Substitutions in a nanobody directed at a Bacillota replication-relaxation family protein

Target, a replication-relaxation family protein or one domain of it: MVYRFRFCLSRHILFLASFSGNRACDRRLKILVDHGYLKRKKILYGIPYLYYLSTSGMRFIHVKAKEENIRIDQIHHDIALLDSLPLLIEKYHFSLSSMTTERELHIEDGFGVRKHHPDLVFQNDNESYAIEIELNLKTKSRLFKNIEDNYLHYDHQIWVVPLAQIKIQNILKESLEKYDNIEVVLLESFMS

Starting nanobody: DVQLVESGGGLVQPGGSLRLSCAASGRTSSIRAMGWFRQAPGKEREFIGAIAVSDGRTYYALSEKGRFTISRDNSKNTLYLQMNSLRPEDTAVYYCAAVADDRSRNSDVLYWGQGTLVTVSS

Predicted starting complex, target first:
């Protein structure tokens, strides 16, 4: 499961692997790190260790991908995606087995080509869903292009946005007049 | 629908304290989170902080660390903003916001109160 994401925190692994408690999860993680299947890294103050597969771990699960560098500018985005996952599963009734991550979607891209893909996709009742975590507005035109791309490729597009990001919320609300498959969920509603 | 009514605004001297209240009514069981914003004349509306209904966890804008405290009544109908060590630059209309489910679709809806004026002047 860790391979499907660039990294995980221990609390994400606790959920994804259905551990009974933090101590059991932490003990298992230490064993995997000590045996060289996982690596861990502390990049930012106030953020726990980031766990990711080593080259040996990838070979053990028969994955031929290269280790991906953890980009500092994406740490908060990827944490927000993983933190939202338990409640998104509950709200939209999908499963870890029925979803496809952005990383898995990029496998189909050509060498050196990076097309836009949603952060997560899943199928439910023969309809396709795209999930986007949008923490900050880069440009209005980039956001609009991504909304249009998602409309063309998916039956539903779910945008997870912080309460503080009023400009993003307004763009999404205005876009509903043209693209009727937009659903907006505020990040703070997922806090449990 | 959800209605929000702010109260507790007024004139306060610099260094003073003020406690704002926001009473929620209507479909209050649909509320997932509540928060405070403010808008000074000629400026954009600025996020202060929010509280999640499910576990009571609070979140603050980085700029407001330490002077303002958000809390919610155990009855879950009233949001508070405690403001300490007030400065003239805190003069603004303060708005309550609530995040709630939309009856007709799976999107969240943001409800706003009418605002309460806080003036900090020497």

The site centers on target strand residues V184 to L186, flanked by nonpolar L163 and I166 and by E188, S189 and M191. Initially, the binder's CDR3 lies along the strand, framework F37, F47 and W112 cover the nonpolar patch, and CDR1 and CDR2 meet the E188 to M191 stretch. Numbering is sequential along each chain, not by an antibody scheme. All structures and binding outcomes here are computed, not measured. Each mutant is made from and compared with the baseline, the best binder so far.

The first mutant, A52H with D55H, is expected to reduce affinity. In the baseline, these CDR2 residues lie by target M191, A52 resting against it and D55 only grazing it. The mutant has no reliable pose, so crowding by the histidines is only a possibility.

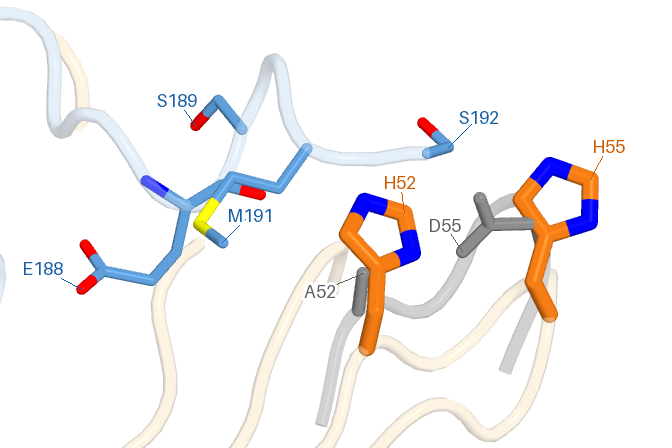
A52H and D55H near target M191 and S192, with old side chains gray, new ones orange and target residues blue. Each close-up shows one of several predicted models, with close polar atoms joined by dashes; only those that persist from model to model count as bonds in the text.

S104D with N106G leaves predicted affinity about the same and is not kept. CDR3 position 104 makes no lasting contact either way, while 106 trades contact with target Y92 for a backbone hydrogen bond to K91, perhaps an even exchange.

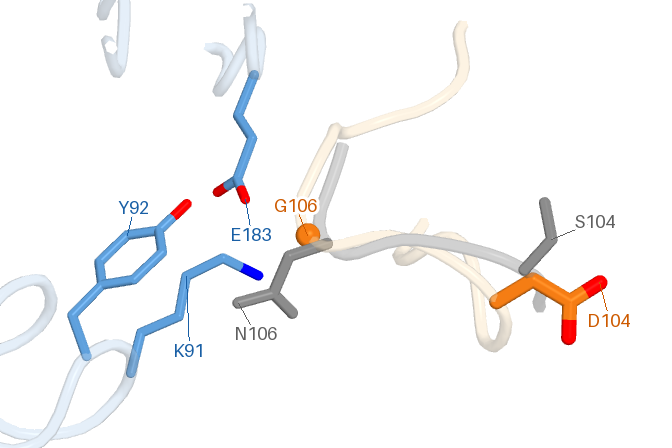
S104D and N106G near target K91, Y92 and E183.

N106R with D108F gives a large predicted gain and becomes the baseline. The pose shifts: R106 leaves target Y92, hydrogen-bonds to the backbone of L176, Y179 and I182, and takes over the backbone pairing with V184 from binder D108. F108 lies against target Q169, K173 and V184 to L186, while CDR1 loses its contacts. Arginine's long, donor-rich side chain suits backbone carbonyls, and a phenyl ring suits the nonpolar strand, but this mutant cannot apportion the credit.

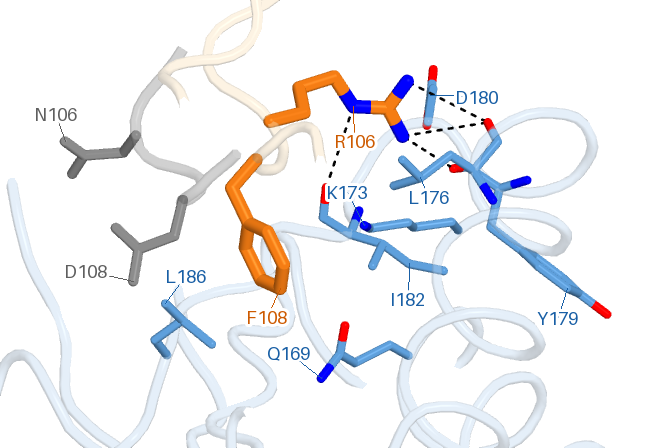
N106R and D108F among target Q169, K173, L176, Y179, I182 and L186.

With R106Y, predicted affinity falls sharply. No dependable pose emerges, but tyrosine presumably cannot reproduce arginine's hydrogen bonds to the target backbone, suggesting that size alone is insufficient.

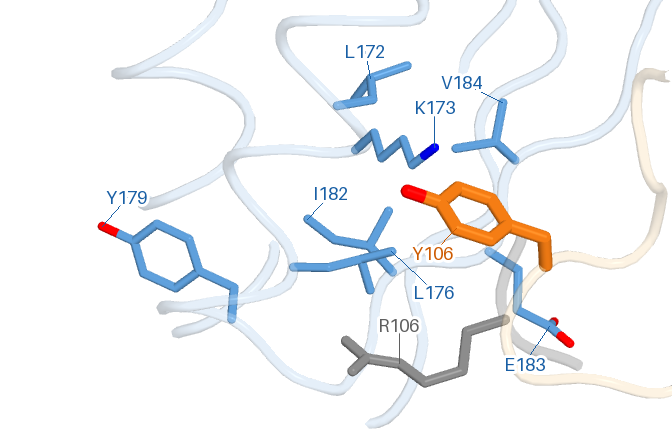
R106Y beside target L176, Y179, I182 and V184.

R57D, in CDR2, is expected to reduce affinity greatly. R57 hydrogen-bonds to the backbone of target M191 and touches S192. The mutant's placement is uncertain; aspartate may be too short for these contacts, and its negative charge may be unwelcome.

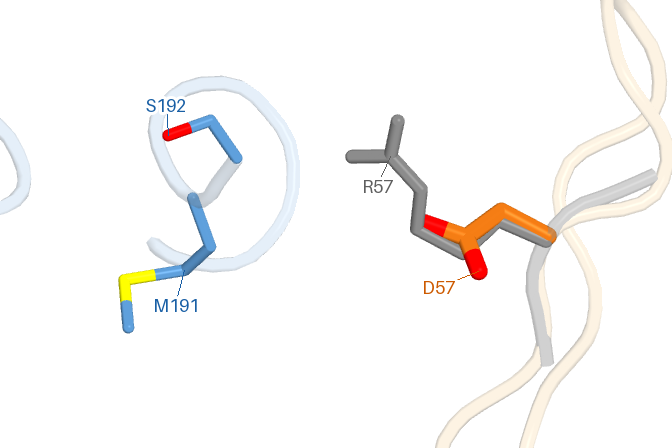
R57D laid onto the earlier design's pose, near target M191 and S192.

R106V with F108S brings a predicted loss. The pose moves back toward the starting arrangement, with V106 against target Y92 and S108 pairing with the V184 backbone and hydrogen-bonding to L186 and S189. These bonds apparently do not repay losing both the arginine network and the ring.

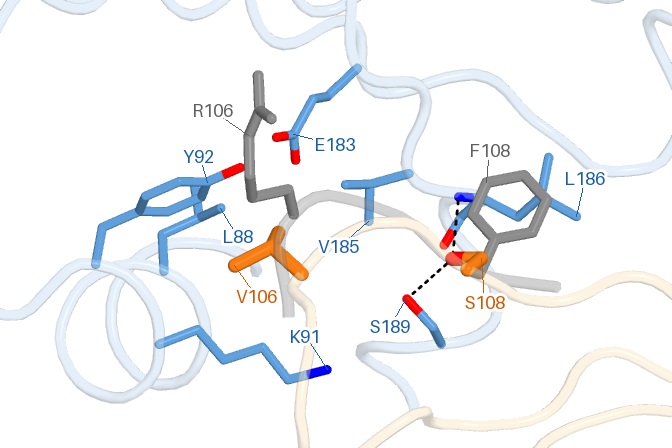
R106V and F108S near target Y92, L186 and S189, with the old binder laid onto the new pose.

L110D makes no appreciable difference to predicted affinity, and the baseline stands. Leucine only brushes the target, whereas aspartate forms a salt bridge with target K173. However, the pose shifts, and binder R106 loses its contacts with Y179 and D180 and cedes the V184 pairing to its neighbor R105. The changes may cancel.

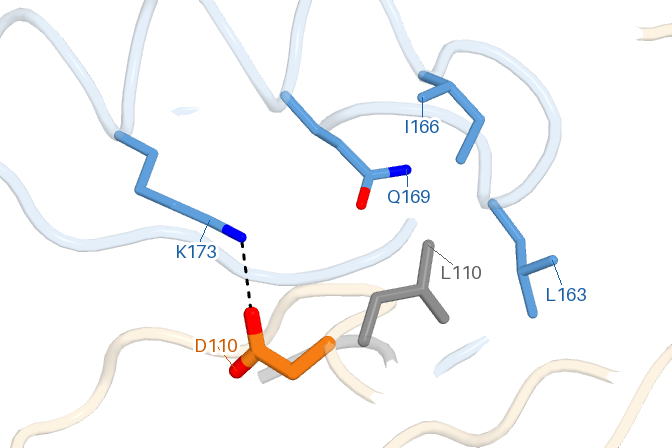
L110D near target L163, I166, Q169 and K173.

For R106L with S107L, the predicted loss is large. S107 had rested against target V184, and the mutant cannot be placed reliably. Leucine's inability to replace the side-chain hydrogen bonds of R106 is a plausible cause, although the effect of S107L is not separated.

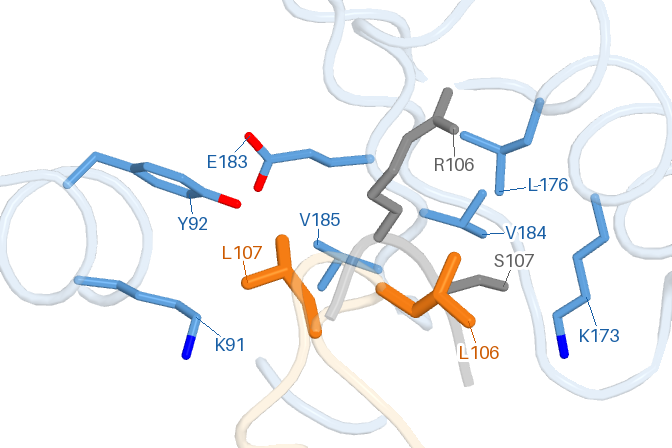
R106L and S107L near target L176, E183 and V184.

Predicted affinity falls steeply with A33S and F108D. The pose shifts, S33 touches target E188, and D108 resumes its original bonds to V184, L186 and S189. Binder R106 remains but loses target L176 and Y179. The ring may therefore help position the arginine, though A33S could also contribute.

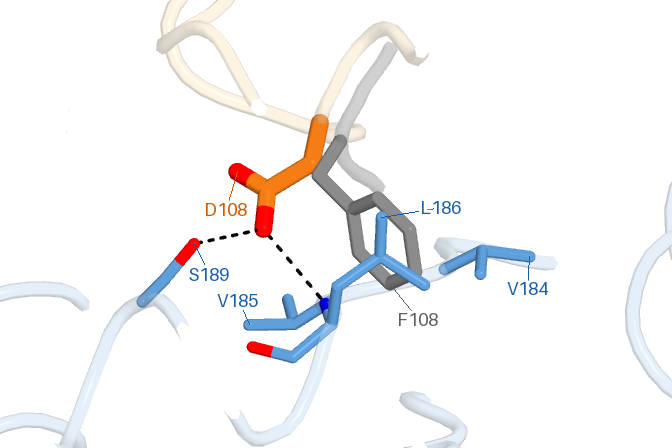
F108D near target V184, V185, L186 and S189, with the old binder laid onto the new pose.

V99R with L110W is expected to reduce affinity substantially. V99 sits against target L163 and L186, a nonpolar setting probably ill suited to a long, charged side chain, and tryptophan adds bulk at the interface edge. Without a trustworthy pose, neither substitution can be singled out.

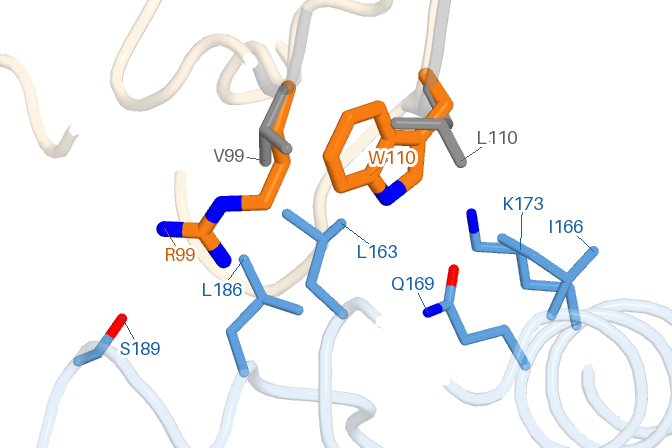
V99R and L110W laid onto the earlier design's pose, near target L163, I166 and L186.

D55S is expected to enhance affinity and is carried forward. D55 has no stable contact, and serine merely grazes target M191. Binder R57 also leaves target S192 and approaches the like-charged R11. These contacts do not explain the gain.

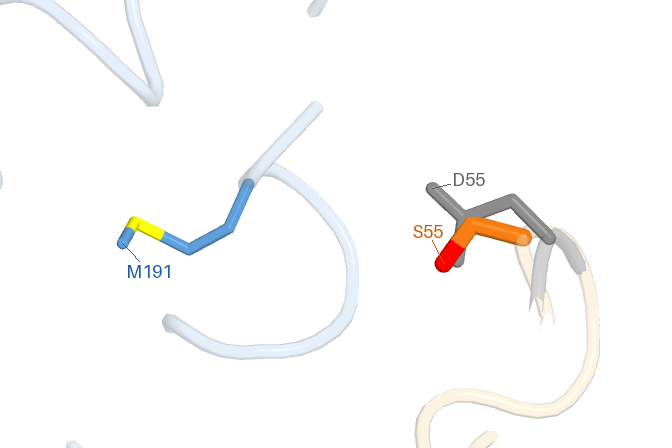
D55S beside target M191, with the old binder laid onto the new pose.

R105Y with F108H produces a large predicted loss. R105 only skims target E183, whereas F108 is closely engaged with the strand and adjoining helix. A smaller, more polar ring may serve poorly there, but the pose is unresolved and R105Y may share responsibility.

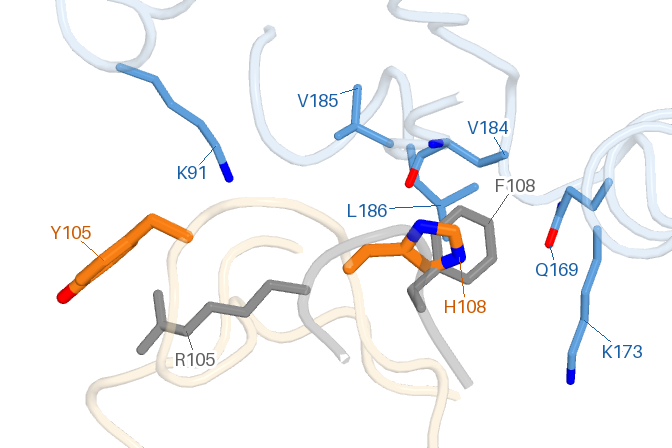
R105Y and F108H near target K91, Q169, K173 and V184 to L186.

With R106G alone, predicted affinity falls sharply. Glycine removes the side chain that reaches the backbone of target L176, Y179 and I182, and no convincing pose remains. As with R106Y, the single substitution points to the arginine itself as important.

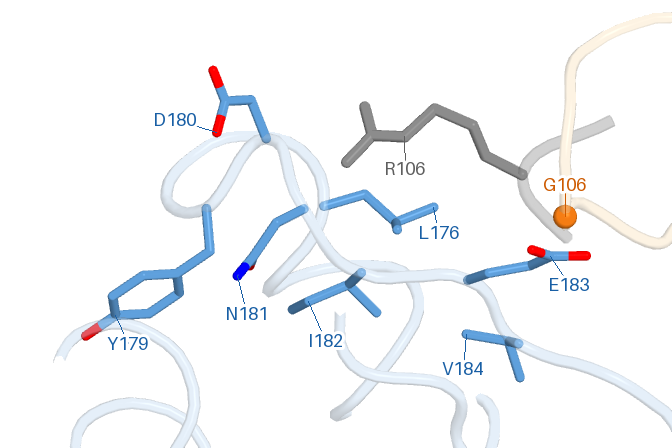
R106G laid onto the earlier design's pose, near target L176, Y179, D180 and I182.

R106G with F108D gives a predicted loss, though a smaller one than R106G alone. In a shifted pose, the G106 backbone bonds to target K91 and E183, D108 recovers its starting bonds, and CDR1 regains contact. Aspartate seems to offer a fallback arrangement when the arginine is absent, suggesting that the two positions are coupled.

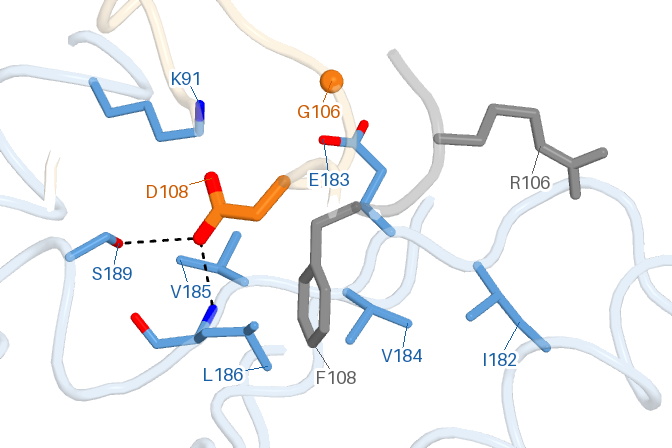
R106G and F108D near target K91, E183, V184, L186 and S189.

R106F with V109D is expected to reduce affinity greatly. F106 touches target K173 and V184 but lacks arginine's hydrogen bonds, and position 109 goes from grazing K173 to no persistent contact. Binder F108 also loses its Q169 contact and backbone bond to K173, so the disruption appears to spread along CDR3.

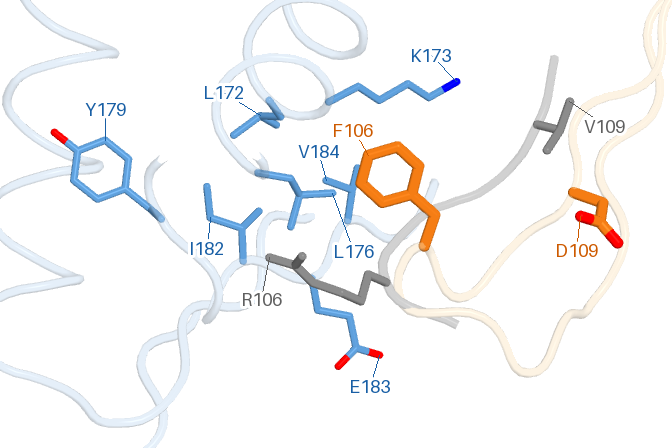
R106F and V109D near target K173, L176, I182 and V184.

Predicted affinity rises with Y59F and V109T, and both are kept. F59 stays against target E188 and M191 while giving up tyrosine's hydrogen bond to the M191 backbone. V109 had only brushed target K173, and T109 makes no consistent contact. The contacts do not account for the gain, and neither substitution is tested alone.

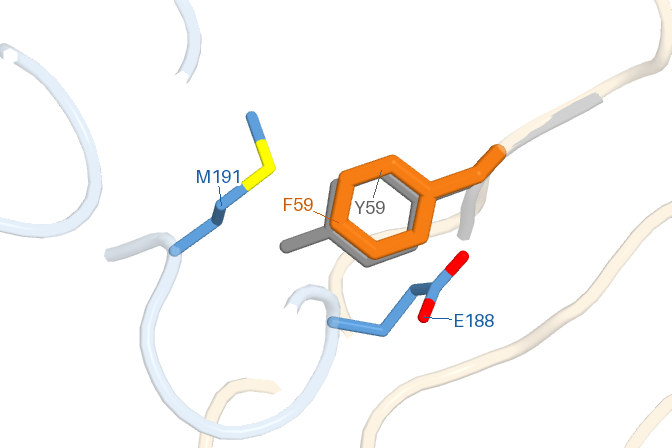
Y59F beside target E188 and M191.

The best design combines D55S, Y59F, N106R, D108F and V109T, with a confidently modelled interface and a large predicted gain over the start.

Final nanobody: DVQLVESGGGLVQPGGSLRLSCAASGRTSSIRAMGWFRQAPGKEREFIGAIAVSSGRTFYALSEKGRFTISRDNSKNTLYLQMNSLRPEDTAVYYCAAVADDRSRRSFTLYWGQGTLVTVSS

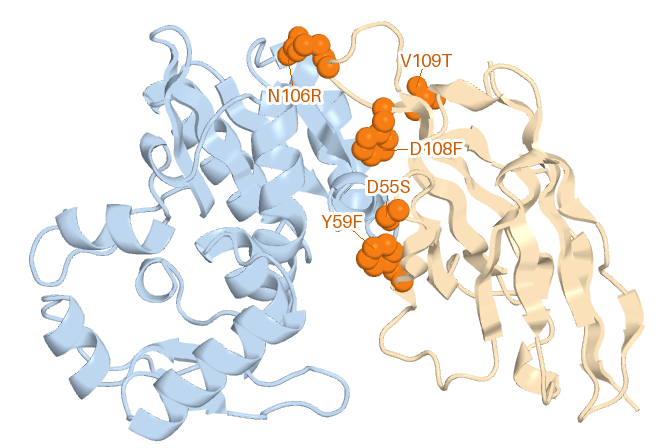
The final complex, with the target pale blue, the binder pale orange and side chains that differ from the start as orange spheres.

For this target, the predictions favor arginine at binder position 106, hydrogen-bonding to the target backbone around D180 and I182, together with phenylalanine at 108, between the V184 to L186 strand and the helix bearing Q169 and K173. Framework aromatics F37, F47 and W112, which are never varied, cover the L163 to I166 patch, and a small nonpolar residue at 99 meets target L186. In CDR2, they favor serine over aspartate at 55, an aromatic ring at 59 against target E188 and M191, and arginine at 57, which in the final model forms a salt bridge with target D83.

The predictions disfavor replacing R106 or reversing the charge at 57. On the weaker evidence of paired substitutions, they also disfavor polar residues at 108, histidines at 52 and 55, and added bulk at 99 and 110.